The target was endonuclease III from the Terrabacteria group, a DNA repair enzyme that excises oxidized pyrimidines. The site lay across several helices and their adjoining loops, where acidic side chains bordered a small hydrophobic patch and a stretch of exposed backbone.

Target sequence: MLREDNYQIKTIKHDEKFWQPLKETFPNARCELNYRNIYELAISVILSAQSTDKAVNEVTPALFRKYPRIEALAEATVEKVIPYIKKIGLYKNKANHIIQFAKTVQADFDGVIPSTIEELILLPGVGRKTANVIVSEGFGLPGLAVDTHVERVSKRLGLVNPNDNSFQVEMKLKRLLPPEKWHEVHHQLIFMGRYLCLARKPLCSLCPFREEYCQMIHNKK

Starting sequence of the 66-residue minibinder: QRSFFDQLLEEARGGGSSALRRARRILRLMREKKERRRRSNNNDDDDDDDGVNPDDLEAIERLLSQ

Backbone model:
């Protein structure tokens, strides 16, 4: 798949040959989770781990009708939450996580979800990906989340090393972009991984980077 | 530029009661996260956390133990 003997890290901080085609390919890239406020966003992102946004969106209307505010969810029990989210993967752990998230925000942040990555990652169920989404999508502050799509695409395009972990991918991508671009490019990379540079059978005939940035063996000269 | 933890530690070292309360809260949450991660090593959790920075934890512990 990736050949390490020909792998080349690209320096693209101001490279219009990369950022402009990415933007043009996915001009409407956006968060595909449905939410009305930061509370709903945070819970939806926690639920989205190893699940599709579609699957999460199918369960959240009834969930948020029952638990419309964080204080209501903080008082819930795992047994009462599970029926609402049973259709998504890891639902037992996720039920516990969203309840403990709500309890911690109530107890330690006066019911107000914090706006820094450093505080958010201390909350149950919140890793760096979830924290970056909450910061950028919910608060409009600079953030760049790395999920399996961003990781796959950035490695395949030579933006990061093939052996980088998700934290290293995040840090390297953040150095390649000014902070005001992180939110937009995050969604563009998500859409690229979700709809074009697929894990299996990527749609390389539609890829604007097939000839230059792509490190996949079948696309190299 | 100062990181979040560097700024918190400097303010708490200055003795402000508000900064000390924030530092104690952060320390408690760091310890809780570390304990959750230890318990989940045998679970099938997929993407929970990135761990606690041990230098930040030690720095806050040292500050608050005085």
């Amino acid at each position: 798949m990736l050949r390490e003997d020909n792998y080349q890290i690209k320096t693209i901080k101001h490279d219009e040959k990369f950022w402009q085609p990415l933007k043009e390919t996915f001009p409407n890239a956006r968060c595909e989770l449905n939410y009305r406020n930061i509370y709903e966003l945070a819970i939806s992102v926690i639920l989205s781990a190893q699940s599709t946004d579609k699957a999460v969106n199918e369960v959240t209307p009834a969930l948020f009708r029952k638990y419309p505010r964080i204080e209501a969810l903080a008082e819930a029990t795992v047994e009462k939450v599970i029926p609402y989210i049973k259709k998504i993967g890891l639902y037992k752990n996720k039920a516990n996580h969203i309840i403990q998230f709500a309890k911690t925000v109530q107890a330690d942040f006066d019911g107000v979800i914090p706006s820094t990555i450093e505080e958010l990652i201390l909350l149950p169920g919140v890793g760096r990906k979830t924290a970056n989404v909450i910061v950028s999508e919910g608060f409009g502050l600079p953030g760049l989340a790395v999920d399996t799509h961003v990781e796959r695409v950035s490695k395949r395009l030579g933006l990061v090393n093939p052996n980088d972990n998700s934290f290293q991918v995040e840090m390297k991508l953040k150095r390649l972009l000014p902070p005001e671009k992180w939110h937009e490019v995050h969604h563009q990379l998500i859409f690229m991984g979700r709809y074009l540079c697929l894990a299996r059978k990527p749609l390389c005939s539609l890829c604007p980077f097939r000839e230059e940035y792509c490190q996949m063996i079948h696309n190299k000269k | 530029q100062r990181s979040f933890f560097d700024q918190l530690l400097e303010e708490a070292r200055g003795g402000g009661s508000s900064a000390l309360r924030r530092a104690r809260r952060i320390l408690r949450l760091m310890r809780e996260k570390k304990e959750r991660r230890r318990r989940s090593n045998n679970n099938d959790d997929d993407d929970d956390d990135d761990g606690v920075n041990p230098d930040d934890l030690e720095a806050i512990e040292r500050l608050l133990s005085q």

All structures and binding outcomes described here were computed, not measured.

In the starting model, Phe4 and Phe5 of binder helix 1 rested against target Glu118, with Phe4 also reaching Glu119. Helix 2 supplied most of the interface. Its Ile26, Leu29 and Met30 gathered around target Leu122, while its Arg25 and Arg28 formed salt bridges with target Glu119 and Asp108, respectively. Further along that helix, Glu32 lay near target Asp108, and Lys33 and Arg36 hydrogen-bonded to the target backbone at Ile121 and Leu122. Each candidate was made from, and compared with, the working design, meaning the best one so far.

## Candidate 1: Ile60 to Val

Mutating Ile60 to Val in binder helix 3 was predicted to strengthen binding. Neither side chain made lasting contact with the target, so any effect was probably indirect. Elsewhere, binder Leu29 came against target Asp108, binder Lys33 gained a hydrogen bond to the backbone of target Val126, and binder Asp48 met target Gly125. Binder Glu32 no longer lay near the like-charged Asp108, although binder Arg25 lost its salt bridge. Val60 was carried forward.

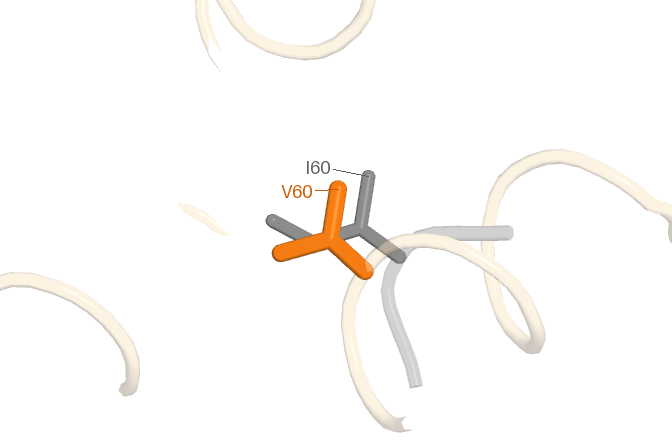
Binder Ile60 to Val, with the old side chain in gray and the new in orange; target residues, blue in close-ups, are too distant to appear here. Here and below, any dashes link polar atoms that lie close in one sampled model; a bond that most other predictions lack is treated as absent in the text.

## Candidate 2: Lys33 to Met

The helix 2 mutation Lys33 to Met ranked lower than the working design. Lysine had donated hydrogen bonds to the backbone of target Ile121 and Val126, whereas methionine only lay against Ile121 and Leu122. The binder shifted, and its Asp50 lost contact with target Arg128. Methionine offers similar reach but no donor group, which suggested that this part of the target needed a polar partner. Lys33 was retained.

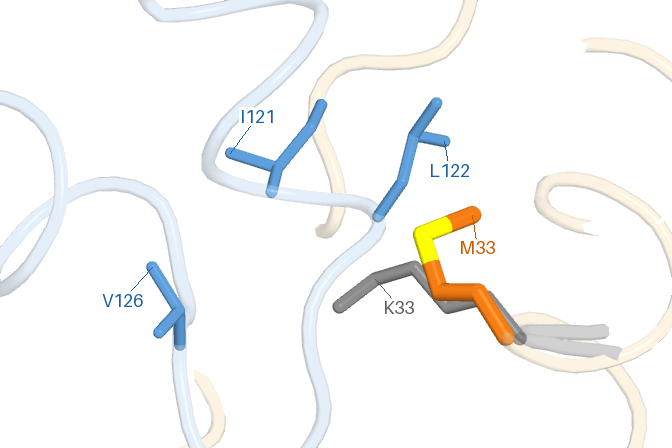
Binder Lys33 to Met, with target Ile121, Leu122 and Val126.

## Candidate 3: Arg25 to Lys and Lys33 to Glu

Combining Arg25 to Lys with Lys33 to Glu, both in helix 2, was strongly disfavored by the calculation. Lys25 preserved the arginine's contacts with target Asp108, including a backbone hydrogen bond. Glu33 lost the lysine's hydrogen bonds and only grazed target Ile121 and Leu122, and the binder moved. Since a carboxylate cannot donate to backbone carbonyls, position 33 was the likelier cause, although neither mutation was tested alone. Both were discarded.

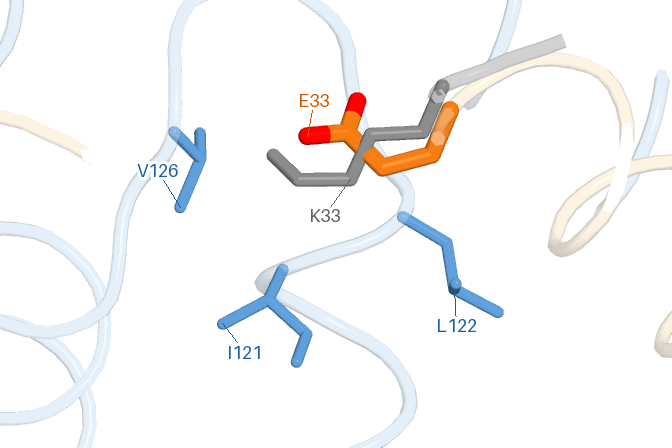
Binder Lys33 to Glu, beside target Ile121, Leu122 and Val126.

## Candidate 4: Gly51 to Pro

A candidate carrying Gly51 to Pro in the binder loop underperformed in silico and was set aside. Neither residue engaged the target. Binder Arg25 regained contact with target Phe109 and Glu119, but binder Lys33 lost its bond to target Val126, and binder Glu32 again approached target Asp108. Proline restricts the backbone and may have acted through loop shape, but no direct contact explained the result.

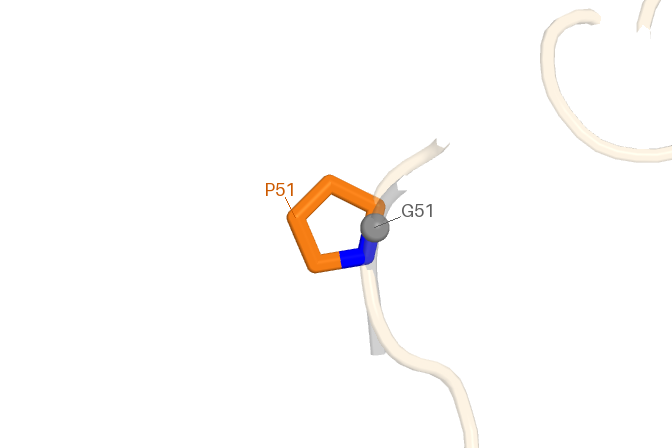
Binder Gly51 to Pro, with no target residue near enough to be drawn.

## Candidate 5: Asp47 to His

The loop mutation Asp47 to His left the ranking essentially unchanged. Aspartate had touched target Lys129, while histidine instead contacted and hydrogen-bonded to target Gln50. Neighboring binder Asp48 left target Gly125 and bonded to the backbone of Arg128 and Lys129. The loop appeared to have traded one set of contacts for another of similar value, and Asp47 was kept.

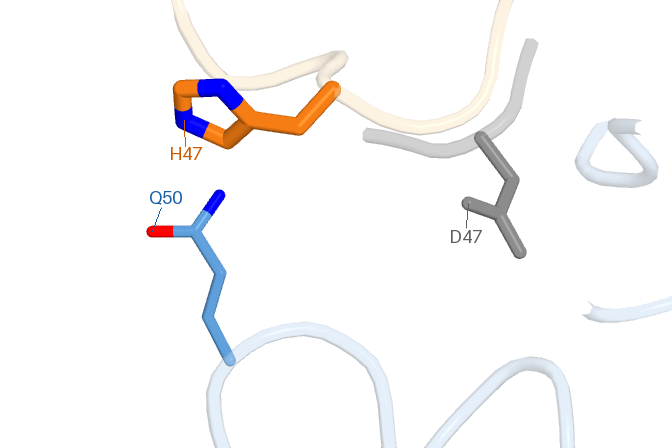
Binder Asp47 to His near target Gln50, with the old binder overlaid on the new pose.

## Candidate 6: Asp46 to Gln

Changing Asp46 to Gln in the same loop was neither favored nor disfavored. Aspartate had only brushed target Gln50 and His97, whereas glutamine settled against His97 with a hydrogen bond, and binder Asp45 reached target Leu90. These gains may have been offset as binder Asp48 left target Gly125 and binder Asp50 lost its bond to the backbone of target Arg128. The mutation was not adopted.

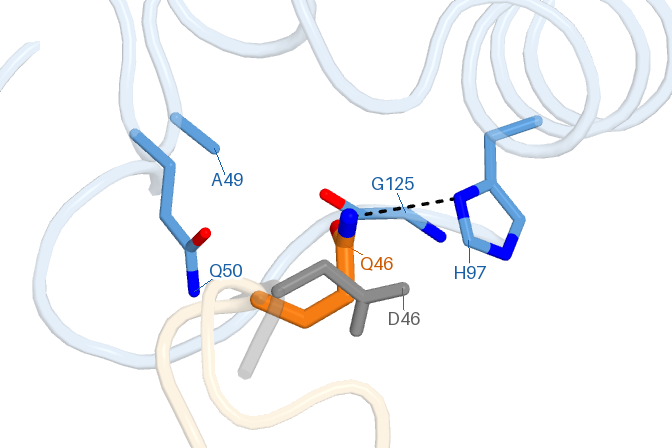
Binder Asp46 to Gln, with target Ala49, Gln50, His97 and Gly125.

## Candidate 7: Ile26 to Phe

Ile26 to Phe in helix 2 was predicted to weaken binding substantially. Phenylalanine still contacted target Leu122, but the binder was displaced. Binder Arg22 lost a salt bridge with target Glu119, Arg36 lost its bond to the target backbone, and Asp48 left target Gly125. New contacts from binder Arg25 to target Phe109 and Glu119 did not compensate. The ring was probably too bulky for the helix to seat as before, and Ile26 stayed.

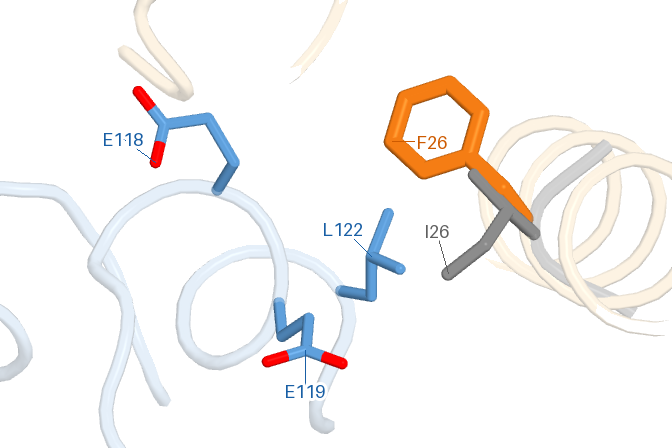
Binder Ile26 to Phe, with target Glu118, Glu119 and Leu122.

## Candidate 8: Phe4 to Asn and Phe5 to Trp

With Phe4 to Asn and Phe5 to Trp in helix 1, the candidate ranked lower and was dropped. Asn4 kept contact with target Glu118 but not Glu119. Trp5 extended beyond Glu118 to target Glu119 and Leu122, while binder Met30 lost its hold on Leu122. Either the missing ring at position 4 or crowding by the larger ring at position 5 could have been responsible.

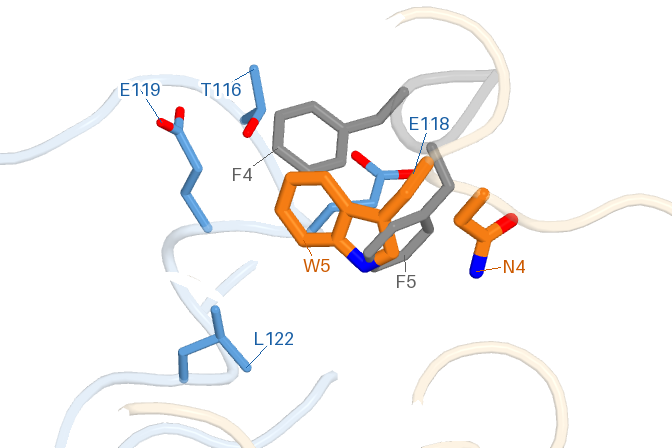
Binder Phe4 to Asn and Phe5 to Trp, with target Thr116, Glu118, Glu119 and Leu122.

## Candidate 9: Ile26 to Val and Leu29 to Tyr

The helix 2 pair Ile26 to Val and Leu29 to Tyr underperformed severely in silico. Both original residues had rested on target Leu122, and Leu29 also on Asp108 and Phe109. The mutant could not be placed reliably on the target, so its contacts were unknown. Shortening one side chain while making the other larger and more polar plausibly spoiled the hydrophobic fit. Neither mutation was kept.

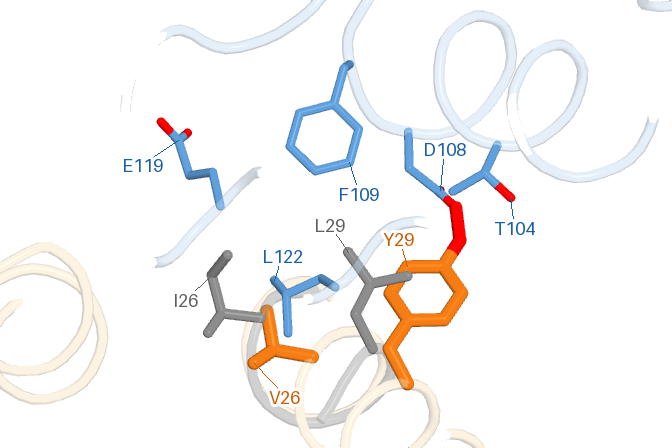
Binder Ile26 to Val and Leu29 to Tyr, with target Thr104, Asp108, Phe109, Glu119 and Leu122.

## Candidate 10: Phe5 to Tyr and Glu32 to Arg

Together, Phe5 to Tyr in helix 1 and Glu32 to Arg in helix 2 were favored by the calculation. Tyr5 lay against target Glu118 as phenylalanine had. Glu32 had lacked a stable partner, whereas Arg32 formed a salt bridge with target Asp108. Binder Phe4 also reached target Thr116, and binder Arg25 exchanged its backbone hydrogen bond for contact with target Phe109 and a salt bridge with Glu119. Binder Ile26 and Lys33 lost contact with target Leu122 and Val126, respectively.

Reversing the charge beside an acidic target residue was the most plausible source of the gain, but it was not isolated. Both mutations joined Val60 in the working design.

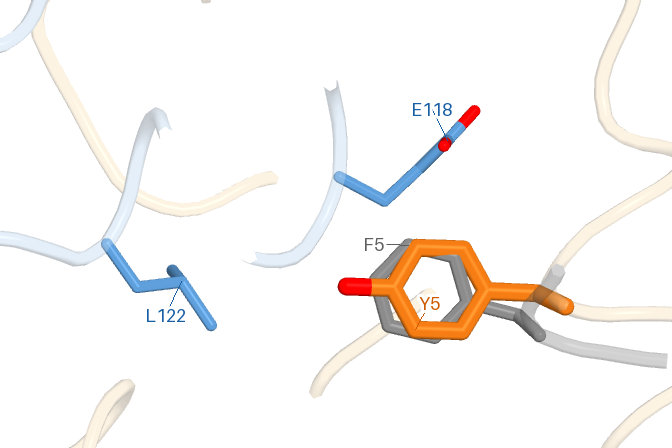
Binder Phe5 to Tyr, with target Glu118 and Leu122.

## Candidate 11: Arg22 to Ser and Arg36 to Ala

Arg22 to Ser with Arg36 to Ala, both in helix 2, ranked far lower. Arg22 had paired with target Glu119, and Arg36 had bonded to the backbone of target Leu122 while lying against Pro124. Neither short replacement maintained a contact. The binder shifted, and new bonds from its Lys33 to the backbone of target Leu123 and Val126 did not make up the loss. One or both arginines probably anchored the helix, and both were retained.

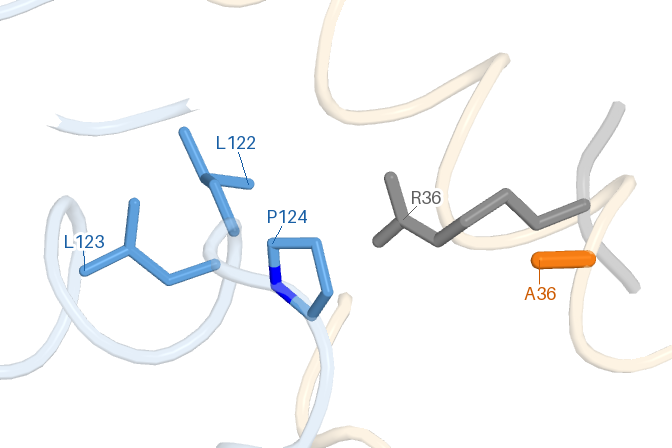
Binder Arg36 to Ala, with target Leu122, Leu123 and Pro124.

## Candidate 12: Phe4 to Trp and Arg36 to His

The calculation strongly disfavored Phe4 to Trp in helix 1 combined with Arg36 to His in helix 2. Trp4 still met target Glu118 and Glu119 but not Thr116, and His36 reproduced none of the arginine's contacts. The binder moved, its Lys33 rearranged as in candidate 11, and its Arg22 lost the salt bridge. This resemblance pointed to a need for arginine's reach at position 36, although tryptophan may have contributed. The working design was unchanged.

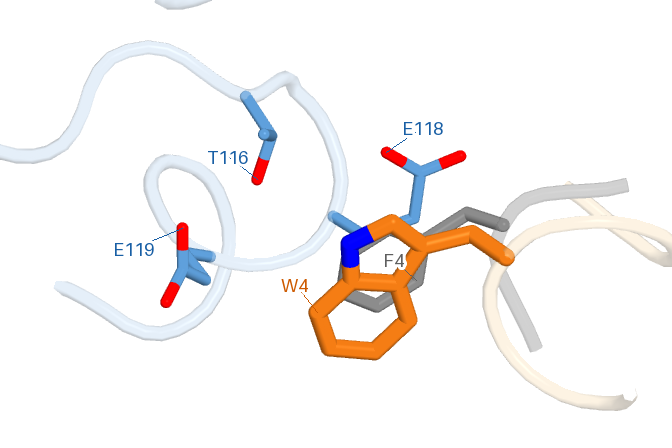
Binder Phe4 to Trp, with target Thr116, Glu118 and Glu119.

## Candidate 13: Asp48 to Ala and Gly51 to Pro

A candidate with Asp48 to Ala and Gly51 to Pro in the loop outperformed the working design in silico. Asp48 had no persistent contact by this stage, whereas Ala48 sat against target Gly125. Position 51 remained out of contact. A small, uncharged side chain may approach exposed backbone more easily than a hydrated carboxylate. Because Pro51 alone had ranked lower in candidate 4, the gain probably depended on Ala48 or on the changed sequence context. Both mutations were carried forward.

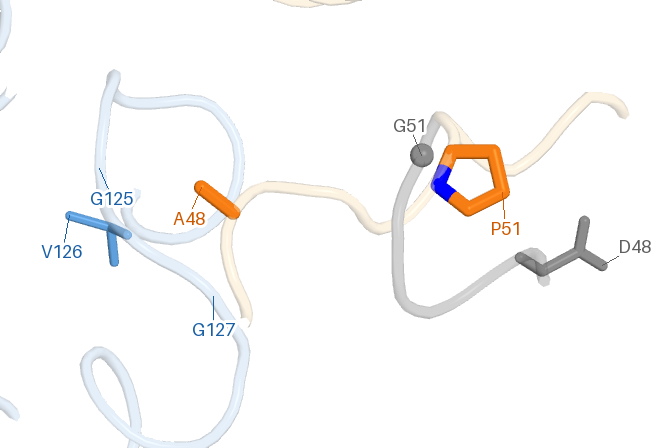
Binder Asp48 to Ala and Gly51 to Pro, with target Gly125, Val126 and Gly127 and the old binder overlaid on the new pose.

## Candidate 14: Arg2 to Leu and Asp49 to Tyr

Arg2 to Leu in helix 1 and Asp49 to Tyr in the loop were jointly predicted to weaken binding. Neither position engaged the target before or after. Elsewhere, binder Tyr5 left target Glu118, Arg22 lost its salt bridge, and Ile26 moved from target Glu119 to Leu122, while the loop gained contacts with target His97 and Arg128. The effect appeared indirect and could not be assigned to either mutation. Both were rejected.

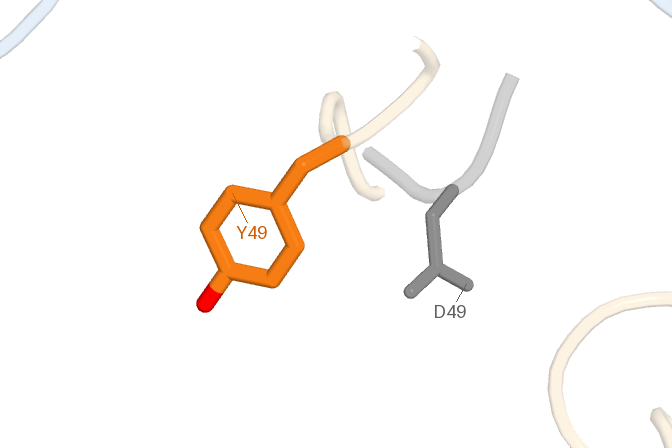
Binder Asp49 to Tyr, with no target residue close enough to show.

## Candidate 15: Arg62 to Ala

Arg62 to Ala in helix 3 ranked about level with the working design. Neither residue held a target contact, consistent with a position outside the interface. Arg62 was kept.

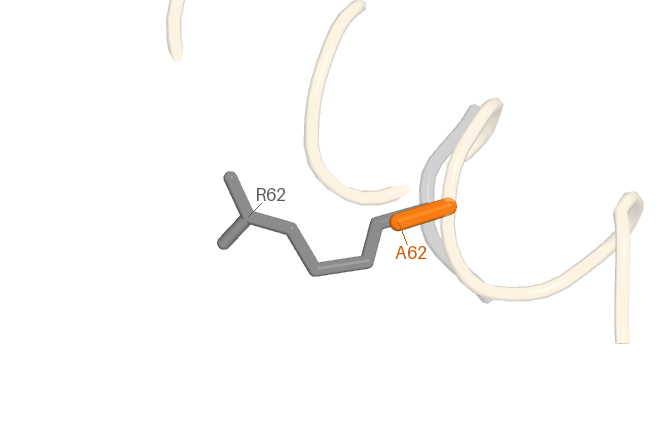
Binder Arg62 to Ala, with no target residue within drawing range.

## Candidate 16: Ser65 to Ala

Predicted binding was little changed by Ser65 to Ala near the end of helix 3. The serine had no regular target partner to lose, and alanine gained none. The mutation was not carried forward.

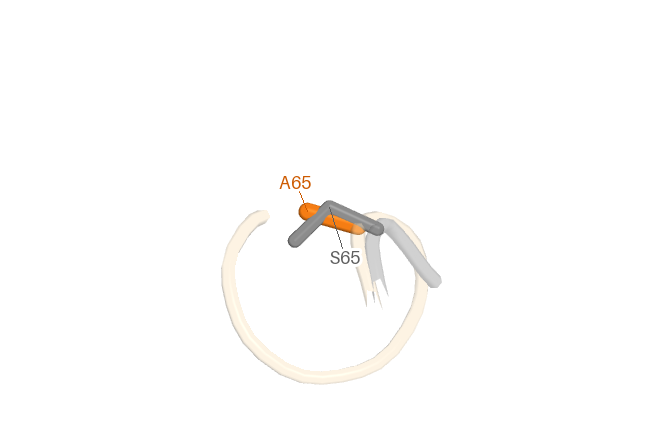
Binder Ser65 to Ala, too far from the target for any of its residues to appear.

## Final design and target preferences

Candidate 13 was the best design overall. It carried Phe5 to Tyr, Glu32 to Arg, Asp48 to Ala, Gly51 to Pro and Ile60 to Val, ranked far higher than the starting design, and had a confidently predicted interface.

Final sequence: QRSFYDQLLEEARGGGSSALRRARRILRLMRRKKERRRRSNNNDDDDADDPVNPDDLEAVERLLSQ

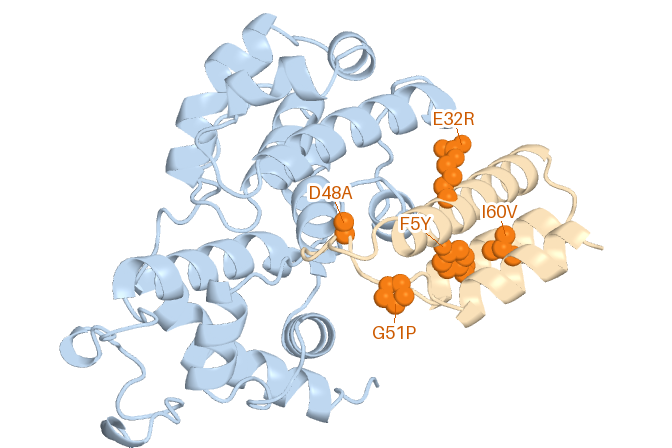
The final complex, with the target in pale blue, the binder in pale orange and side chains that differ from the start as orange spheres.

The predictions favored a binder helix with a moderately sized hydrophobic center flanked by long, basic side chains. Binder Leu29 and Met30 covered target Leu122, Leu29 also met Phe109, and binder Ile26 lay alongside against target Glu119. Around them, binder Arg22 and Arg25 paired with target Glu119, and Arg28 and Arg32 with target Asp108. Binder positions 33 and 36 appeared to need long hydrogen-bond donors, here lysine and arginine, for the backbone of target Ile121 and Leu122. At the edges, the favored design placed aromatic Phe4 and Tyr5 against target Glu118 and the small Ala48 against target Gly125. Val60 was favored despite making no direct contact.

New polar contacts from binder positions 46 and 47 brought no net predicted gain. The calculations argued against an aromatic ring at position 26 and a side chain without a donor at 33. Less certainly, because the mutations came in pairs, they also argued against tyrosine at 29, an acid at 32, replacing Phe4, and shortening Arg22 or Arg36.